# Side-chain substitutions in a minibinder against Mth938 domain-containing protein

Target, Mth938 domain-containing protein: MTSPTVKALSWGIMEIPDVGNGKDFKLWPGGGREWNWGETGTRHRPGIQVSDIEELITKGATVVVLSRGFENKLRVDAGVLDYLADKNVSVHIAATPEAVTMYNSLAGTTLVGGLFHSTC

Starting binder: MTEEEFEDLLDFMHENYDELIKEFKKYVKKNGFSLEEQYEVQERLLEGKYKLFYKGFQDYKKNGKVSKFNFEELFQ

Predicted starting complex, target first:
Amino acid sequence: MTSPTVKALSWGIMEIPDVGNGKDFKLWPGGGREWNWGETGTRHRPGIQVSDIEELITKGATVVVLSRGFENKLRVDAGVLDYLADKNVSVHIAATPEAVTMYNSLAGTTLVGGLFHSTC
Amino acid sequence: MTEEEFEDLLDFMHENYDELIKEFKKYVKKNGFSLEEQYEVQERLLEGKYKLFYKGFQDYKKNGKVSKFNFEELFQ
């Protein structure tokens, strides 16, 4: 299964063929969907939670990319790194332009997943 | 503002960004902007987005609801 790639990125919009266009996405080997922060109660602080990441792992990701937004305002909750280490999943965390570049470079050759946030 | 208040503003912006874009598209259509004008207005929106959201955030804190965005402010 090949992870979908991000075709275009600008502030507040991502274009991902076969998945959709929007501001926030979960992507995984073979698919993806819009990421609705309300499903898990995610806020900028404390940020991305284990509950946001579990679906990527269930869908087979062995590497995850976590984007923090264009201005790096989305935090990553303290428990996330321990959770991923326990699952033997490597992680890359970056501002969204760098995160998209890293994710795309891994797509097609690894079981990469990602959480993408294209605003602050 | 405090760090906590700023992070609340960021959450407000995130929760209301789709509505801002929906209202902005209506504003663009109502004014009949050319493609070149739409590009400039979009640039003004990006430059002024924090100001627009901050006003909406203050209204929300005071009144418990989100006011409609006033895009004419981008040109002042």

All structures here are computed, and every effect on binding is inferred from those models rather than measured.

## Step 1: Glu4 to Tyr, Asp11 to Leu

Both substitutions are in the binder's first helix. Glu4 only grazes target Arg45, while Asp11 rests against target Arg43 and hydrogen-bonds to the backbone and side chain of target His44.

Predicted affinity decreases sharply, and the starting design remains the incumbent. The variant cannot be placed on the target reliably. Leucine's side chain makes no hydrogen bonds, a plausible cause, though Tyr4 may share the blame.

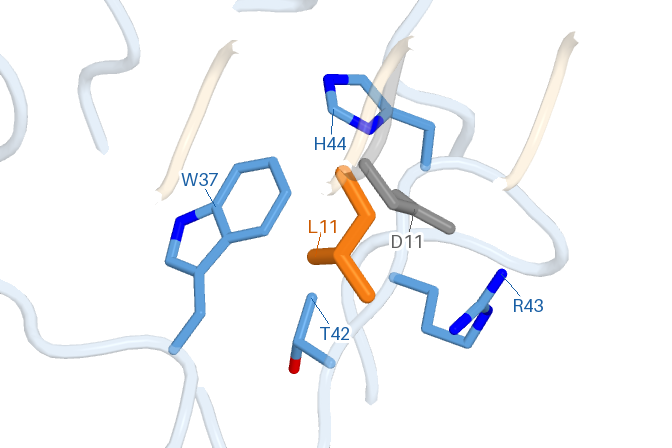
Asp11 to Leu near target Trp37, Arg43 and His44, with the old side chain in gray, the new one in orange and target residues in blue. The close-ups each come from a single predicted structure, whose polar contacts are dashed; the text counts only contacts that most of the models share.

## Step 2: His14 to Asn

His14, in helix 1, lies against target Lys23, Asp24, Trp37 and His117 and hydrogen-bonds to Asp24.

The substitution is predicted to be neutral and is not kept. Asn14 still touches Trp37 and hydrogen-bonds to Lys23 instead. A smaller polar group with a new partner can apparently stand in for the ring.

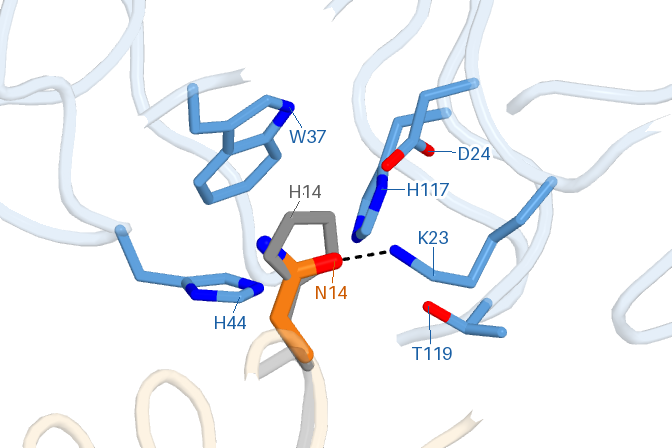
His14 to Asn among target Lys23, Asp24, Trp37 and His117.

## Step 3: Glu7 to Tyr

Glu7, in helix 1, leans on target Arg45 and forms salt bridges with it and with target Arg75.

Tyrosine is expected to help, and this variant becomes the incumbent. Tyr7 packs against target His44 and Arg45 and hydrogen-bonds to Arg75, while binder His14 also gains contact with His44. Aromatic rings sit well against the flat groups of histidine and arginine, and that packing probably outweighs the lost, solvent-exposed charge pairs.

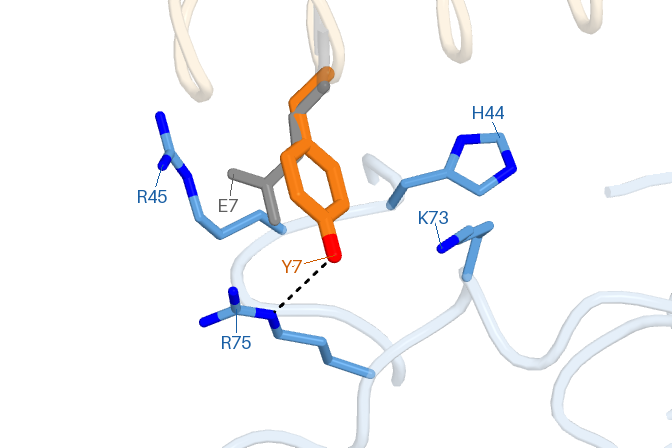
Glu7 to Tyr beside target His44, Arg45 and Arg75.

## Step 4: Asp11 to Gln

In the incumbent, binder Asp11 makes a salt bridge with target Arg43 as well as its hydrogen bonds to target His44.

The substitution is predicted to destabilize the complex severely and is discarded. Gln11 merely rests on Arg43, with neither the salt bridge nor the His44 bonds, and binder His14 lets go of target Asp24. Polarity alone seems insufficient here: the site appears to need a short, charged hydrogen-bond acceptor.

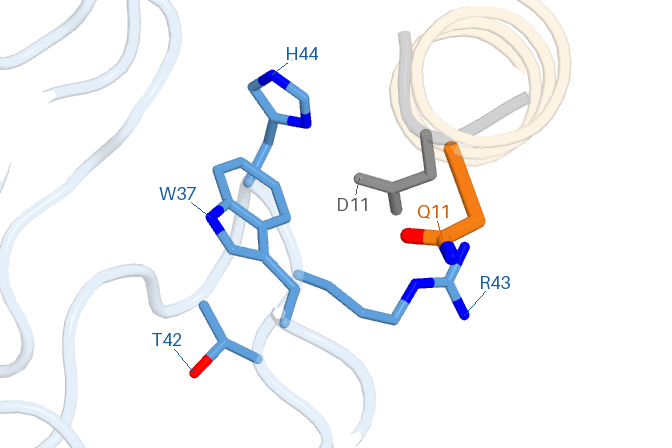
Asp11 to Gln next to target Arg43 and His44.

## Step 5: Lys49 to Pro

Lys49, in the binder's second helix, lies against target Trp11.

Proline is expected to hurt, so the incumbent stays. Pro49 still touches Trp11, although binder Asp8 loses a salt bridge to target Arg43 and binder Tyr50 leaves target Cys120. Proline lacks the backbone NH that a helix relies on, so a distorted helix 2 is a reasonable explanation.

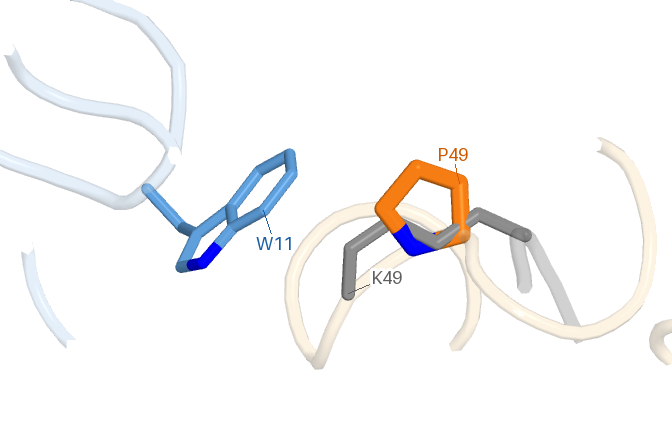
Lys49 to Pro beside target Trp11.

## Step 6: Leu10 to Ala, Lys49 to Gln

Binder Leu10 nestles among target His44, Lys73 and Cys120, and Lys49 contacts target Trp11.

Together the substitutions are predicted to be strongly deleterious, and neither is kept. Ala10 reaches only His44, while Gln49 stays on Trp11. New contacts from binder Met13 and Tyr17 to Trp11 do not compensate. A gap left by the missing leucine is the likeliest cause, but it is not tested separately.

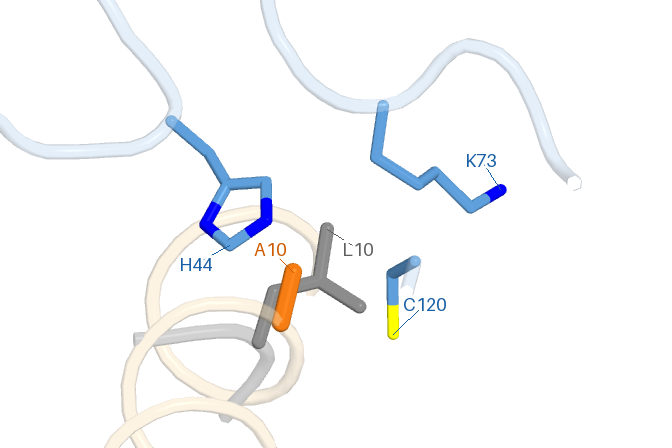
Leu10 to Ala among target His44, Lys73 and Cys120.

## Step 7: His14 to Asp, Lys49 to Pro

Binder His14 touches target Lys23, Asp24, Trp37, His44 and His117, with a hydrogen bond to Asp24. Lys49 rests on target Trp11.

There is a large decrease in predicted affinity, and the incumbent holds. Asp14 forms a salt bridge with Lys23, hydrogen-bonds to target Thr119 and stays against His44. Pro49 loses hold of the target, and binder Met13 and Tyr50 leave target Cys120. Since the proline is unfavorable alone, this result says little about the aspartate itself.

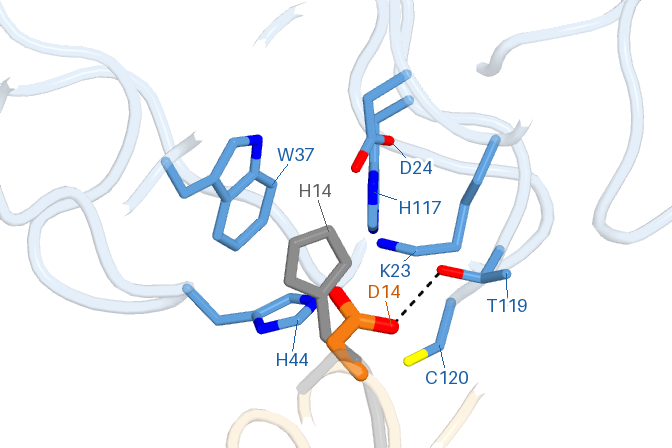
His14 to Asp near target Lys23, Asp24, His44 and Thr119.

## Step 8: Asp8 to Gln, Tyr50 to Ile

Asp8, in helix 1, pairs with target Arg43. Tyr50, in helix 2, hydrogen-bonds to target Glu71 and touches target Cys120.

Predicted affinity is essentially unchanged, and the pair is not adopted. Neither new side chain keeps a lasting contact with the target, which suggests that the original interactions contribute little in this design.

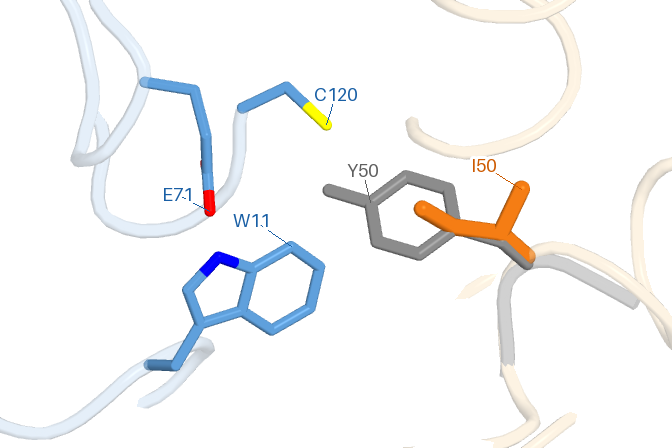
Tyr50 to Ile near target Trp11, Glu71 and Cys120.

## Step 9: Glu23 to Gln

Binder Glu23, in helix 1, has no consistent contact with the target.

The change is expected to make little difference, leaving the incumbent in place. Gln23 also stays clear of the target. The contacts from binder Asp8 to target Arg43 and from binder Tyr50 to target Cys120 vanish at no evident cost, again marking them as dispensable.

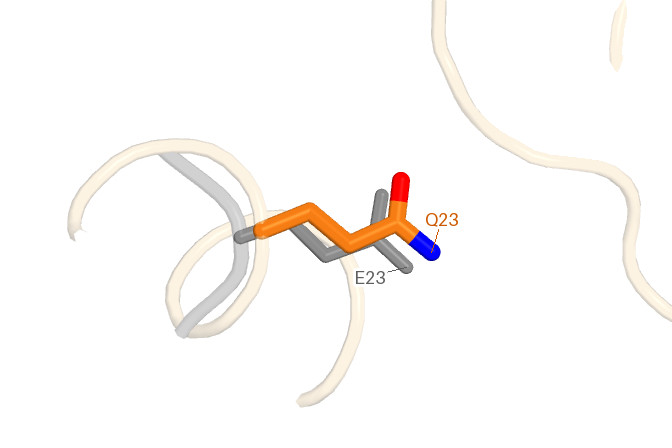
Glu23 to Gln, with no target residue close enough to draw.

## Step 10: Glu3 to Arg, Lys49 to Ser

Glu3, near the start of helix 1, forms a salt bridge with target Arg75. Lys49 lies on target Trp11.

The combination is predicted to destabilize the complex and is dropped. Arg3 brings a positive charge close to target Arg45 and Arg75, and the short Ser49 no longer holds Trp11. Charge repulsion, lost packing or both could be responsible.

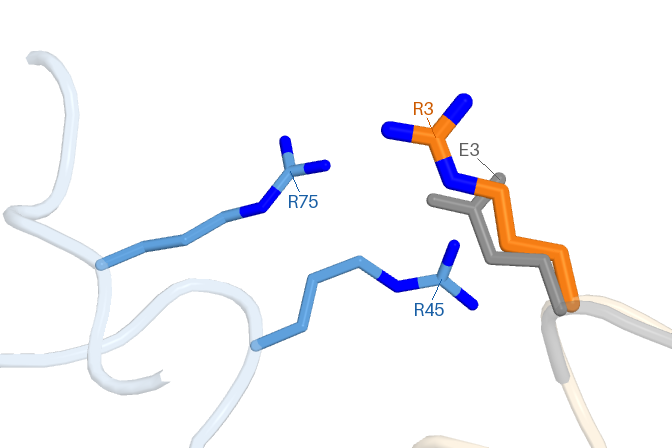
Glu3 to Arg beside target Arg45 and Arg75.

## Step 11: Glu4 to Gln, Leu10 to Asn

Binder Glu4 brushes target Arg45, while Leu10 fills the space between target His44, Lys73 and Cys120.

These substitutions are expected to hurt badly, and the incumbent is retained. No dependable bound arrangement emerges. Because the change at position 4 is mild, suspicion falls on the polar amide at position 10. That agrees with step 6, although both steps also alter another residue.

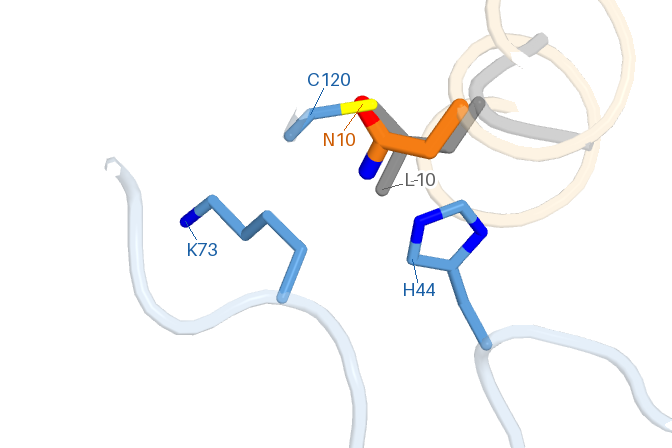
Leu10 to Asn near target His44, Lys73 and Cys120.

## Step 12: Glu3 to Ala, Asp11 to Glu

Binder Glu3 pairs with target Arg75. Asp11 pairs with target Arg43 and hydrogen-bonds to target His44.

Predicted affinity decreases, so neither substitution goes forward. Ala3 offers Arg75 no partner. Glu11 preserves the His44 hydrogen bonds and touches Arg43, but without the salt bridge. Keeping those bonds may explain why the loss is milder than with glutamine, and the remaining cost could come from either position.

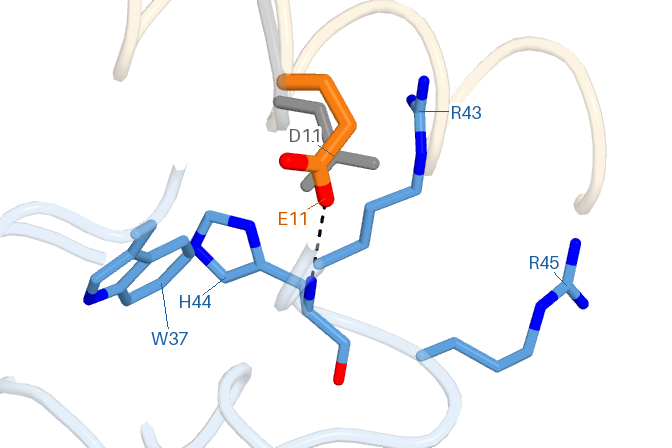
Asp11 to Glu beside target Arg43 and His44.

## Step 13: His14 to Asp, Tyr17 to Phe

Binder His14 hydrogen-bonds to target Asp24 and touches target Lys23, Trp37, His44 and His117. One helical turn along, Tyr17 lies against target Trp11, Gly12, Lys23 and Thr119.

The pair is predicted to be beneficial and gives a new incumbent. Asp14 again pairs with Lys23 and hydrogen-bonds to Thr119, despite the like charge of nearby Asp24. Phe17 keeps the tyrosine's packing, so the hydroxyl seems unnecessary. Elsewhere, binder Glu15 and Lys49 gain salt bridges to target Arg43 and Glu71 respectively, while binder Asp18 loses its own to Lys23. Neither substitution can take sole credit, but Asp14 is evidently acceptable in this proline-free setting.

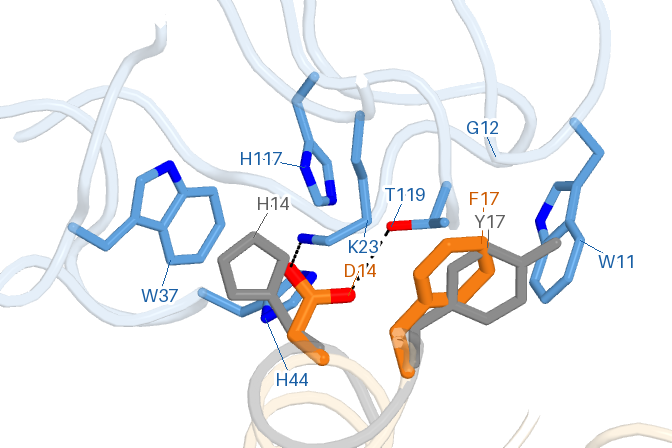
His14 to Asp and Tyr17 to Phe near target Trp11, Gly12, Lys23 and Thr119.

## Step 14: Met13 to Tyr, Asp14 to Trp

Binder Met13 makes only glancing contact with target Cys120. Asp14 engages target Lys23, His44 and Thr119.

The variant is predicted to be highly deleterious and is set aside. Its position on the target is too uncertain to assign contacts. Adjacent bulky rings may crowd the interface, and tryptophan also gives up the salt bridge to Lys23.

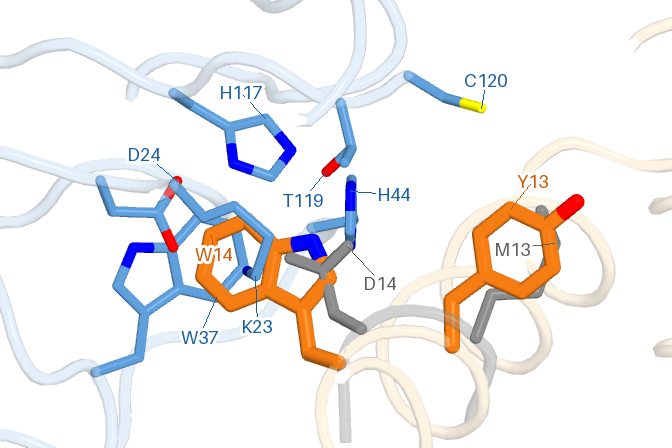
Met13 to Tyr and Asp14 to Trp, laid onto the earlier design's pose near target Lys23, His44, Thr119 and Cys120.

## Step 15: Phe17 to Leu, Lys49 to Leu

Binder Phe17 covers target Trp11, Gly12, Lys23 and Thr119. Lys49 touches target Trp11 and Cys120 and pairs with target Glu71.

Predicted affinity decreases steeply, and the incumbent stands. Leu17 reaches only Trp11 and Thr119, Leu49 only Trp11, and binder Tyr50 also loses Glu71. Hydrophobicity alone seems inadequate, as leucine supplies neither the ring's broad face nor the lysine's charge. The two effects cannot be separated.

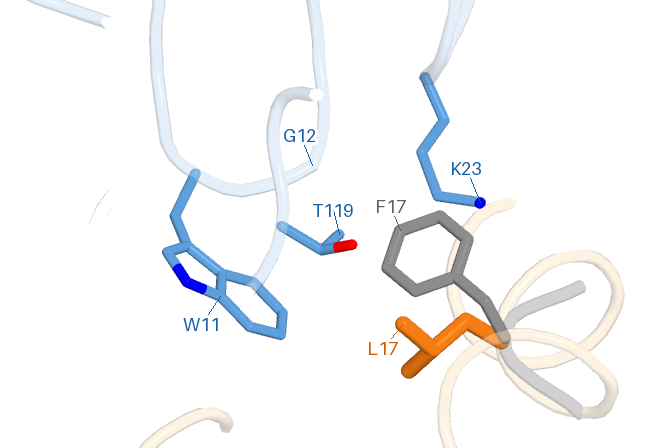
Phe17 to Leu among target Trp11, Gly12, Lys23 and Thr119.

## Step 16: Gln42 to Tyr, Leu46 to Ala

Both positions are in helix 2. Gln42 has no persistent target contact, and Leu46 rests on target Trp11.

The substitutions are predicted to stabilize the complex, and both are kept. Tyr42 hydrogen-bonds to the backbone of Trp11 and packs against target Ile13. Ala46 still touches Trp11, now joined by binder Leu20 and Leu45. The tyrosine may extend the interface while the smaller alanine lets the helices close around the tryptophan, though neither is tested alone.

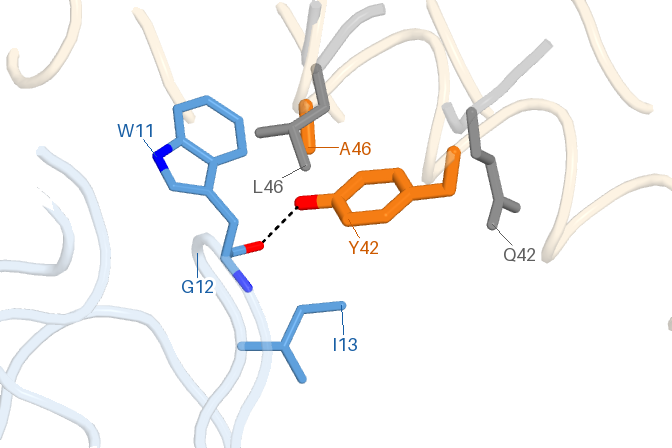
Gln42 to Tyr and Leu46 to Ala near target Trp11, Gly12 and Ile13.

## The final design and what the target favors

The best design overall carries Glu7 to Tyr, His14 to Asp, Tyr17 to Phe, Gln42 to Tyr and Leu46 to Ala. Its interface is modelled with confidence, and its predicted affinity is far higher than that of the starting binder.

Final binder: MTEEEFYDLLDFMDENFDELIKEFKKYVKKNGFSLEEQYEVYERLAEGKYKLFYKGFQDYKKNGKVSKFNFEELFQ

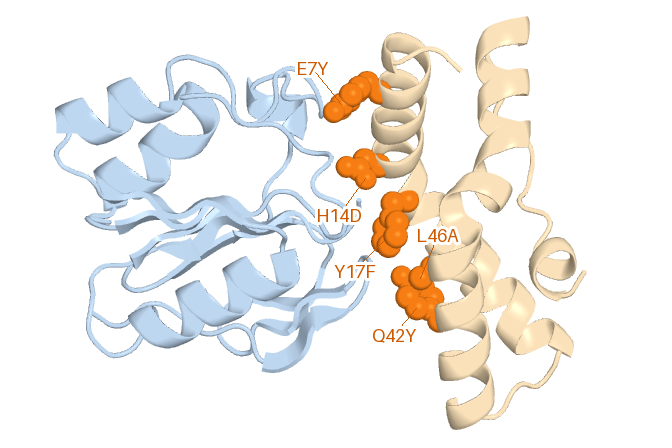
The final complex, with the target in pale blue, the binder in pale orange and side chains that differ from the start as orange spheres.

Along helix 1, the predictions favor aspartate at position 11, bridging target Arg43 and His44, and tyrosine at 7 against target His44, Arg45 and Arg75. Single substitutions support both choices. Paired substitutions point to leucine at 10 against target Cys120, an aromatic ring at 17 over target Trp11 and Gly12, and an acid at 3 facing target Arg75. Position 14 accepts histidine, asparagine or aspartate, all able to hydrogen-bond in the polar patch around target Lys23.

On helix 2, the models favor enclosing target Trp11, with tyrosine at 42 bonding to its backbone, alanine at 46 alongside, and lysine at 49 reaching on to target Glu71. Binder positions 8, 23 and 50 appear more tolerant.

The predictions argue against removing the charge at 11 or putting proline at 49. Less directly, they also disfavor a small or polar residue at 10, bulky rings at 13 and 14 together, leucines at 17 and 49 together, and positive charge facing the target's arginines.